The binder covers a patch on a Dabb family protein from a Bacteroidales bacterium: the end of a helix, the loop that follows it, the strand beyond that loop, and part of a second helix nearby. The binder is a nanobody (VHH) of 125 residues.

Target sequence: MVRYCVMWKFKPSDGKTSKELAEDVKEKYESLLGLVPGLKSIEVGVNRNEGKTSYDAVMLADFDNWEALAAYKADTLRGNVIQYVKTIAEVRAKVEYER

Starting nanobody: QVQLVESGGGVVQPGRSLRLSCAASGSISSIDLMGWYRQAPGKQRELVASIRIGSGITNYADSVKGRFTISRDNSKNTMYLQMNSLKPEDTAVYYCYAAEFLRSGGTIEIKDVYWGQGTQVTVSS

Predicted structure:
């Protein structure tokens, strides 16, 4: 089992706060479950705290193996979500590991 | 157990329309997601359209956006795919698909998936 973790900070845009954008990102990523092969579980958490070291959201996604994660990274539906996120994300960090 | 039965496939000329149906039966109250996949000869099965049960949120492959519409009739437990402006590239076996999720805290995971037997759609002059 491989876990893929991504954190973001969002810049306010189009009349939405960073936390409102985090909720939009949560819905878009969680909607990939059942549509992208090899994606076994997902959670997007919206951070309720604020601070100079706090990110706005984290995605935690589980995959069967490294090949499934690689296929997810190349998936077109996921690609559409990434295109949206790139328009609003200020900072992005990621970690991938075996569990 | 969930059973999915597709109908409505056939042979049509380019530019014409078809409407596919998927009737769901069995323990269907637990289904979270339904959709349509297709597989052309020698190709991998690909998502065409999906609908999330409850919220009604839909998703479409880029190749069918603006031409295909997924919908659901809750009273009949039937999902539809309206396919307009059909092209030869749409020729495939179309499969009804359903997924059941398991929720634990904030995590959502796949519990079970179900497939229909498929219905052939052929777009040819």
């Amino acid at each position: 089992m491989v876990r893929y973790c991504v954190m973001w900070k969002f810049k306010p845009s189009d009349g939405k706060t960073s936390k409102e954008l985090a909720e939009d990102v949560k819905e878009k990523y969680e909607s990939l479950l059942g549509l992208v092969p090899g994606l076994k579980s997902i959670e997007v958490g919206v951070n309720r705290n604020e601070g100079k070291t706090s990110y706005d959201a984290v995605m935690l996604a589980d995959f069967d193996n490294w090949e499934a994660l690689a296929a997810y990274k190349a998936d077109t539906l996921r690609g559409n979500v990434i295109q949206y996120v790139k328009t609003i994300a200020e900072v992005r960090a990621k970690v991938e590991y075996e569990r | 157990q969930v059973q999915l039965v597709e109908s409505g496939g056939g042979v049509v000329q380019p530019g014409r329309s078809l409407r596919l149906s998927c009737a769901a039966s069995g323990s269907i109250s637990s289904i979270d997601l339904m959709g349509w996949y297709r597989q052309a000869p020698g190709k991998q099965r690909e998502l065409v359209a999906s609908i999330r049960i409850g919220s009604g949120i839909t998703n479409y492959a880029d190749s069918v956006k603006g031409r295909f519409t997924i919908s659901r009739d809750n009273s009949k437990n039937t999902m539809y795919l309206q396919m307009n402006s059909l092209k030869p590239e749409d020729t495939a076996v179309y499969y009804c698909y359903a997924a059941e999720f398991l929720r634990s805290g904030g995590t959502i995971e796949i519990k079970d998936v179900y497939w229909g037997q498929g219905t052939q759609v052929t777009v040819s002059s």

Residues are numbered sequentially along each chain, not by an antibody scheme. Changes are always in the binder, and each mutant is made from the current lead and compared with it. Every structure and every effect on binding here is computed, not measured.

L33V has no predicted effect on binding. The binder's L33, in CDR1, lies against G34 and L35 of the target loop. The shorter valine still reaches G34 but not L35, and the binder's Y97 stops packing on G34. These contacts appear to count for little, and the starting design remains the lead.

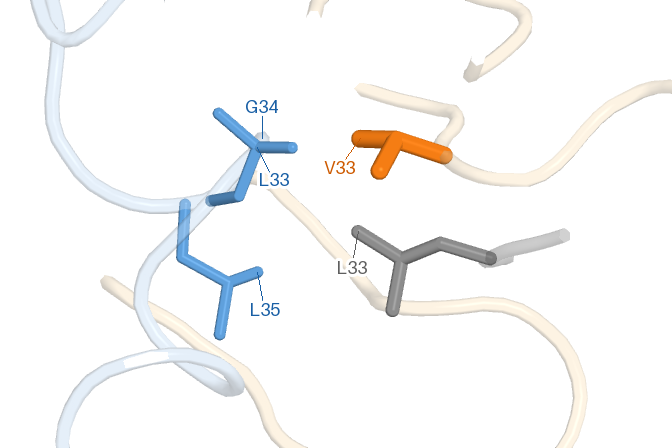
L33V beside target L33, G34 and L35, with the old side chain in gray, the new one in orange and the target's residues in blue. The close-ups each come from a single predicted structure, whose polar contacts are dashed; the text goes by what most predictions agree on, which may be fewer bonds.

Variant Y97E is modelled as a binder about equivalent to the current lead. Y97, at the base of CDR3, packs on target G34 and hydrogen bonds to its backbone, whereas glutamate only grazes that residue. The ring and its bond seem dispensable here, but nothing is gained and the tyrosine stays.

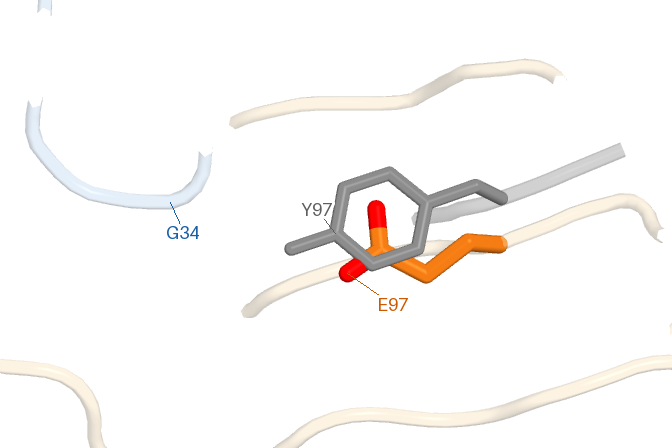
Y97E next to target G34.

S50G + E109Q is predicted to enhance affinity. Position 50, in CDR2, only brushes target L35 with either residue, and position 109, in CDR3, rests on target S41 as before. The new contacts appear elsewhere: binder R52 bonds to the backbone of target E30, and binder N59 bonds to target S31 and packs on L77. Glycine may let CDR2 settle closer, or removing a negative charge near target E43 may help; the pair does not separate these possibilities. Both changes are carried forward.

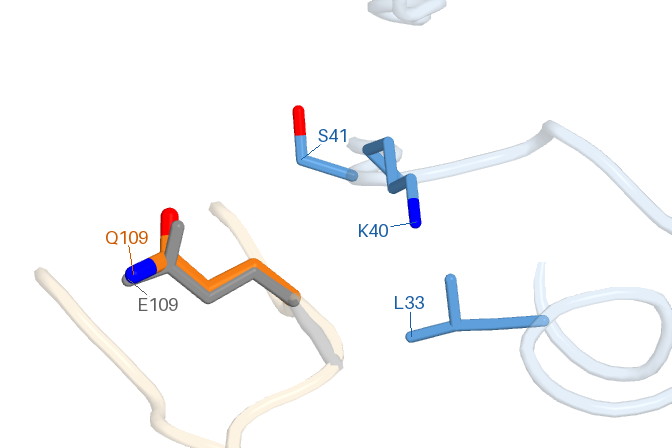
E109Q with target L33, K40 and S41.

In a word, the prediction for R52T is better. R52, in CDR2, packs on target S31 and hydrogen bonds to the backbone of E30, S31 and L33. Threonine keeps only the packing, and binder I57 now also meets S31. The bond from binder D62 to target N80 goes too, as does the backbone bond from binder I110 to target K40. A compact side chain may let CDR2 fit the helix end well enough to outweigh those losses. This mutant becomes the lead.

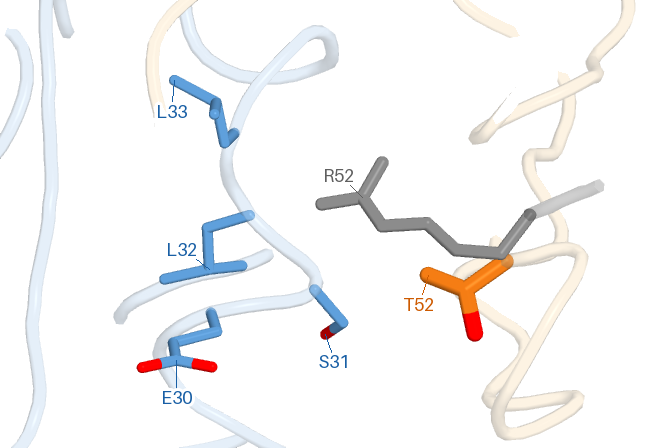
R52T with target E30, S31, L32 and L33.

S55T + I108T is expected to make the binder far less sticky toward the target. Position 55, in CDR2, loses its faint touch on target E27. In CDR3, I108 packs on target E30, L33 and I42, while threonine keeps only L33 and the backbone bond to I42. Binder T52 also leaves S31, although the I110 backbone bond to K40 returns. A smaller, polar residue at a largely nonpolar spot is a plausible cause, but S55T may contribute. Neither change is kept.

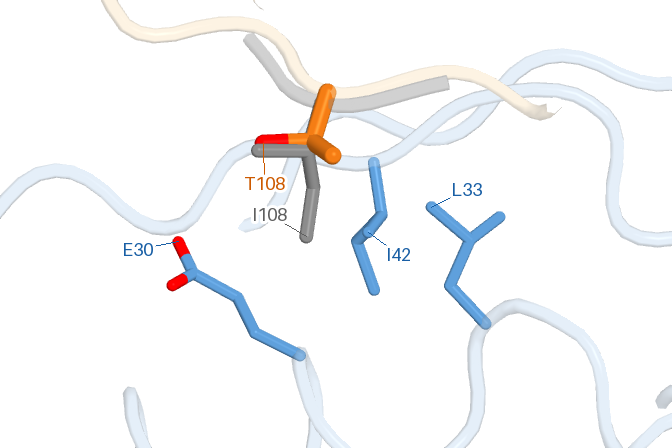
I108T with target E30, L33 and I42.

The F101V mutant is predicted to bind about as strongly as the current lead. Both side chains at this CDR3 position pack on target L33. Elsewhere, binder S55 gains packing on E27 and binder Y97 loses it on G34. An aromatic ring appears unnecessary for simply covering the leucine, and the lead is unchanged.

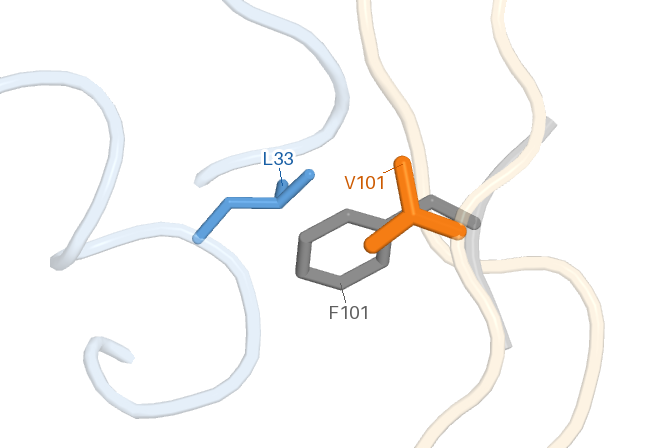
F101V against target L33.

N59V greatly weakens predicted binding. N59, in CDR2, hydrogen bonds to target S31 while lying against L35 and L77. Valine keeps the contacts with the leucines but cannot make the bond. Binder T52 and I57 both come away from S31, and binder I110 loses G34 while regaining its backbone bond to K40. The asparagine seems to help seat the rest of CDR2 on the helix, and it stays.

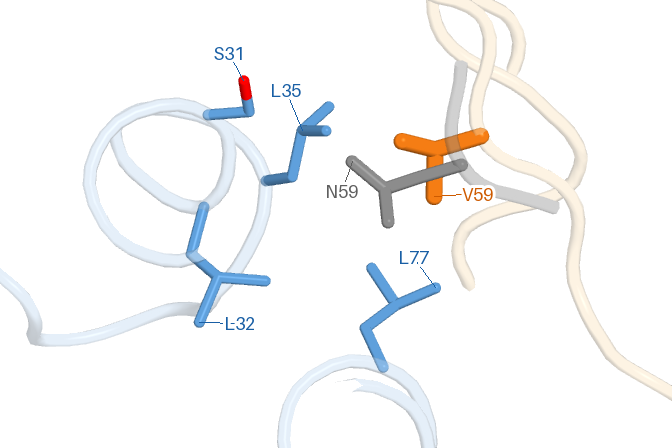
N59V among target S31, L32, L35 and L77.

Variant G106A + I110V behaves in the model much like the current lead. Both positions are in CDR3. G106 only skims target E30, I42 and E43, whereas alanine packs on E43. Shortening I110 to valine keeps target L33 but gives up G34, and binder S55 picks up E27. The effects may be small or may cancel, and the pair is not adopted.

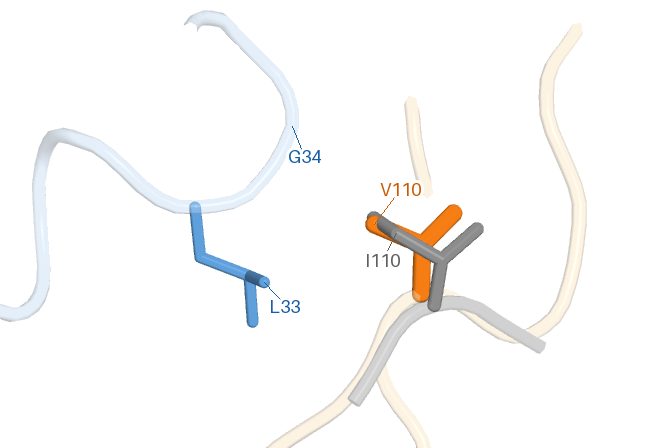
I110V with target L33 and G34.

G50S + T52H brings a large reduction in predicted affinity. Locally it adds contacts: serine packs on target L35, and histidine bonds to the backbone of S31 while still packing on that residue. The I110 backbone bond to K40 also returns. However, binder I57 leaves S31, N59 loses its bond to S31, and I108 loses target I42. Added bulk at one or both positions may displace these neighbours. The lead keeps G50 and T52.

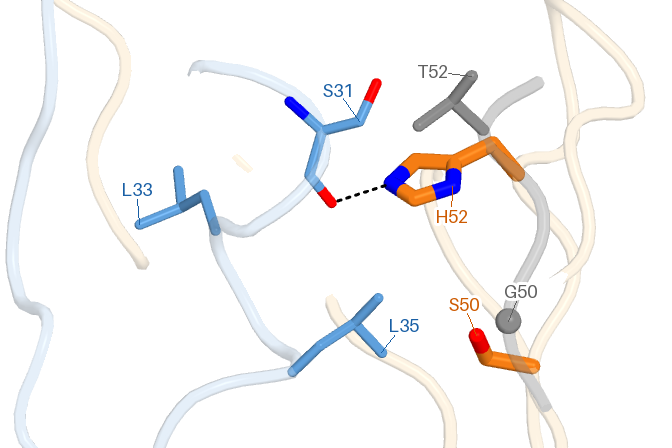
G50S + T52H with target S31, L33 and L35.

The computed verdict on F101Y is better. Tyrosine packs on target L33 as phenylalanine does, and its hydroxyl adds a hydrogen bond to that residue's backbone. Binder S55 also packs on E27, but that happens in the neutral F101V mutant too, so the new bond is the likelier source of the gain. Loops often leave backbone groups free for such a partner. Y101 joins the lead.

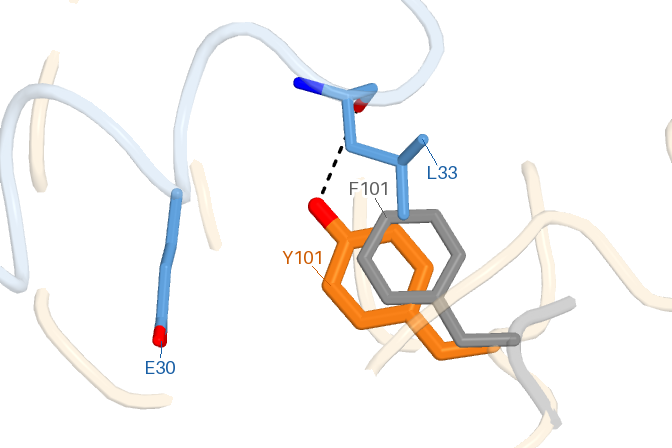
F101Y with target E30 and L33.

N59Q + Y101M leaves the binder much less sticky in the prediction. Glutamine reproduces the asparagine's bond to target S31 and its packing on L35 and L77, but binder T52 and I57 lose S31, and S55 loses E27. Methionine covers target L33 without the backbone bond, and the I110 bond to K40 reappears. The longer amide may push CDR2 off the helix, although its share cannot be separated from the loss of the tyrosine. Both changes are dropped.

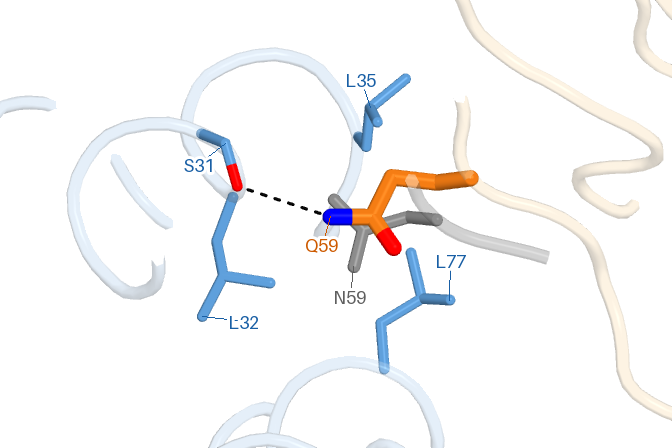
N59Q among target S31, L32, L35 and L77.

I108W is predicted to bind more weakly than the current lead. Tryptophan keeps the backbone bond to target I42 and the packing on E30, and it adds a hydrogen bond to E30. It no longer packs on L33 or I42. The broad ring apparently cannot sit where isoleucine does, and the polar contact does not make up for it. I108 stays.

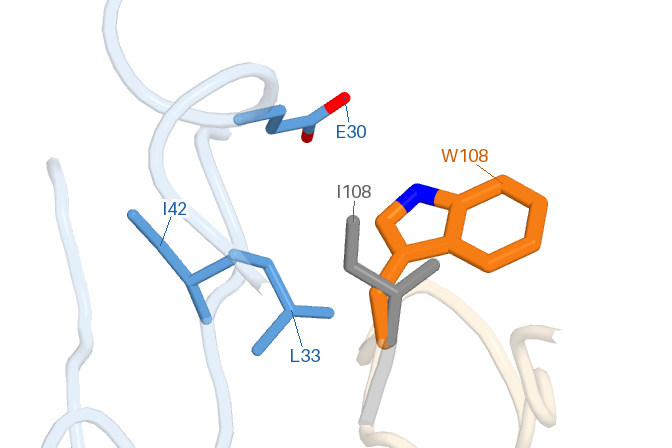
I108W with target E30, L33 and I42.

N59R weakens binding in the model. Arginine retains the bond to target S31 and the packing on L35 and L77, and it reaches on to the backbone of K28. The only contact lost is the bond from binder framework residue K65 to target N80. The contacts do not clearly explain the drop, though a long, charged side chain may be costly to hold between leucines. The lead keeps N59.

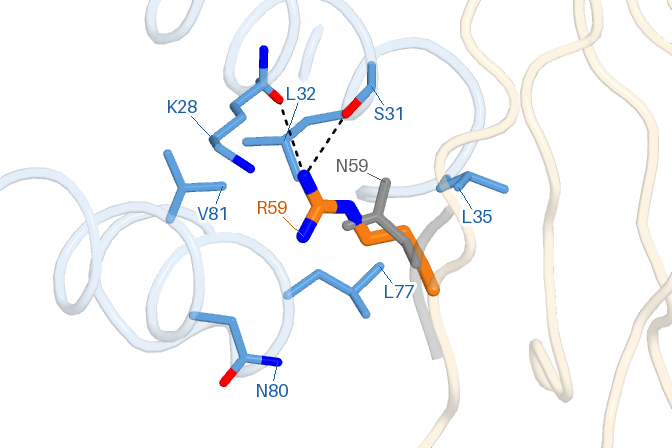
N59R with target K28, S31, L32, L35, L77, N80 and V81.

Variant I108V is modelled as a compromised binder. Valine keeps target L33 and the backbone bond to I42, but its side chain falls short of E30 and I42. Nothing else shifts, which suggests that isoleucine's single extra carbon fills useful space between helix and strand. The change is not kept.

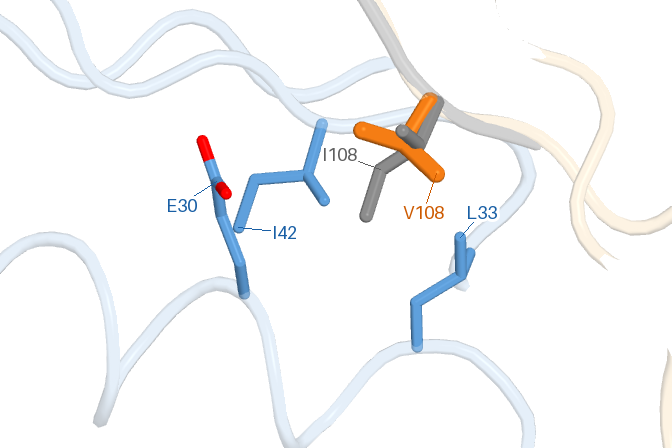
I108V with target E30, L33 and I42.

I31L + T52D sharply reduces computed affinity. Binder position 31, in CDR1, makes no lasting contact with either residue. Aspartate at 52 loses threonine's packing on target S31 and finds no other partner. Binder N59 loses its bond to S31, S55 leaves E27, and K65 loses N80. A negative charge should be unwelcome near target E30 and the backbone carbonyls at the helix end, though an indirect effect of I31L cannot be excluded. The lead stands.

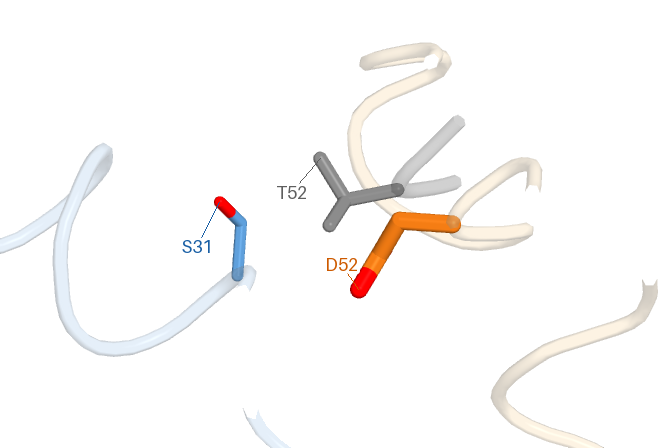
T52D near target S31.

In a word, I57K + T107G is predicted to be worse. In CDR2, I57 packs on target E27 and S31. Lysine keeps S31 but lies against the like-charged K28 instead of pairing with E27. In CDR3, glycine removes the hydrogen bond from T107 to target E43 and scarcely meets the strand. Binder T52, S55 and K65 also lose their contacts with S31, E27 and N80 respectively. Either change could be responsible, and neither is kept.

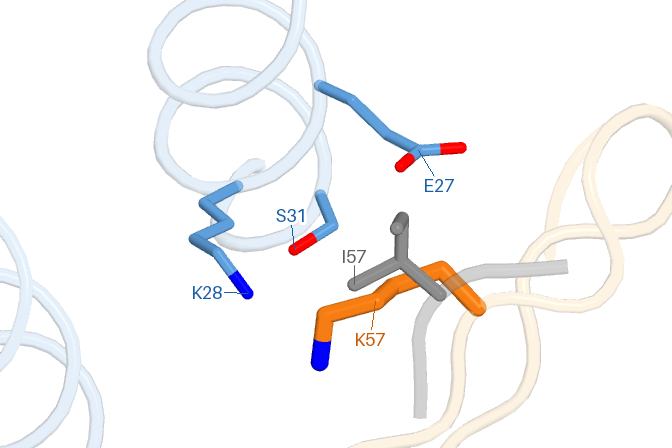
I57K with target E27, K28 and S31.

A99V + Q109R is expected to leave the binder about as sticky as before. In CDR3, A99 has no steady contact, and valine only just reaches target G34. Arginine at 109 rests on target S41, as glutamine and glutamate do. That contact seems to accept a range of long polar side chains. The lead does not change.

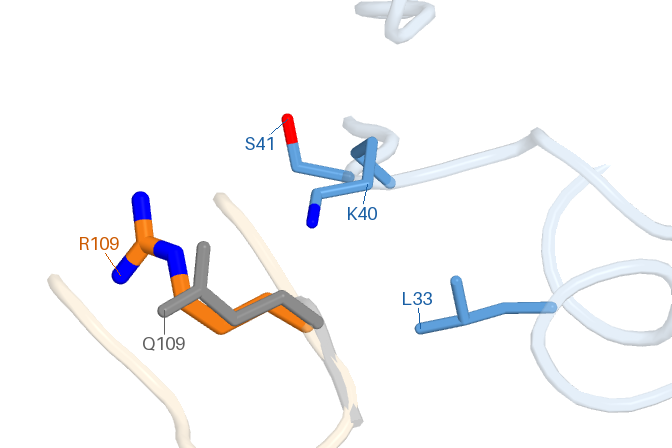
Q109R with target L33, K40 and S41.

The I110L mutant is computed to bind about as strongly as the current lead. Leucine packs on target L33 and G34 just as isoleucine does. This spot appears to accept a nonpolar side chain with either branching, and I110 is retained.

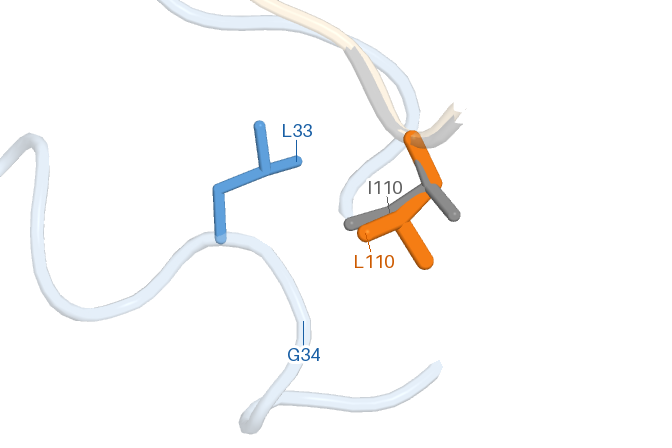
I110L against target L33 and G34.

S55G has no appreciable effect on predicted binding. S55 packs on target E27, and glycine leaves only a faint touch. This agrees with the contact coming and going in neutral mutants, and suggests that it is peripheral. S55 stays.

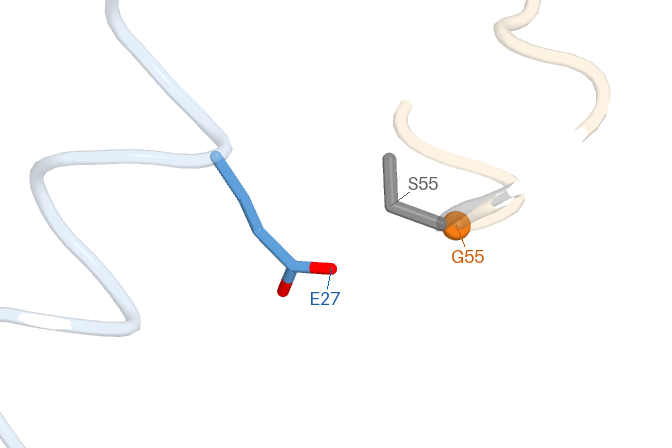
S55G beside target E27.

The best design overall is the start with S50G + R52T + F101Y + E109Q. It is predicted to bind far better than the starting nanobody, and its interface is modelled with confidence.

Final sequence: QVQLVESGGGVVQPGRSLRLSCAASGSISSIDLMGWYRQAPGKQRELVAGITIGSGITNYADSVKGRFTISRDNSKNTMYLQMNSLKPEDTAVYYCYAAEYLRSGGTIQIKDVYWGQGTQVTVSS

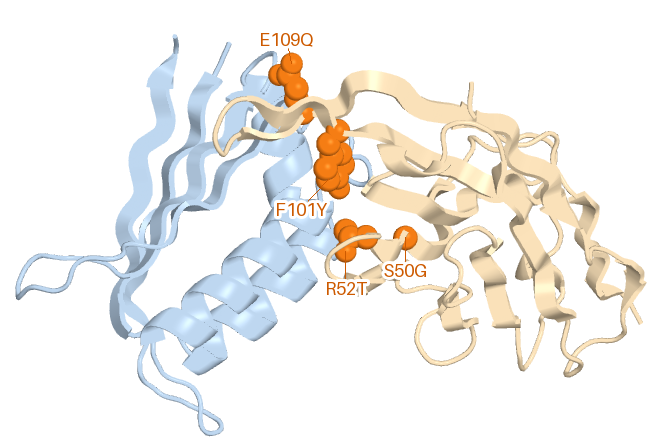
The whole final complex, with the target in pale blue, the binder in pale orange and the side chains that differ from the start as orange spheres.

The predictions favor a binder that holds this target in two places. At the helix end, CDR2 gathers around target S31, with a compact, uncharged threonine at binder position 52, isoleucine alongside at 57, and asparagine at 59 bonding to S31 while lying against L35 and L77. Valine and arginine both do worse at 59, and glutamine does poorly in a paired change, as do histidine and aspartate at 52. Glycine at 50 belongs to the favored arrangement, though it is never tested alone.

Around target L33 and the strand, the predictions favor isoleucine at binder position 108, reaching E30, L33 and I42 together, over either a smaller or a bulkier side chain. They also favor tyrosine at 101, which both covers target L33 and bonds to its backbone. T107, bonded to E43, is prudent to keep, although its contribution is not isolated. Binder positions 33, 55, 97 and 110 tolerate the single changes tried, and 109 appears flexible too.

The main things to avoid are changes that pull CDR2 off target S31 or take binder position 108 away from target I42. Extra hydrogen bonds do not rescue such mutants, and the backbone bond to target K40 returns in several of the poorest. The predictions reward a new polar contact when the packing around it stays intact.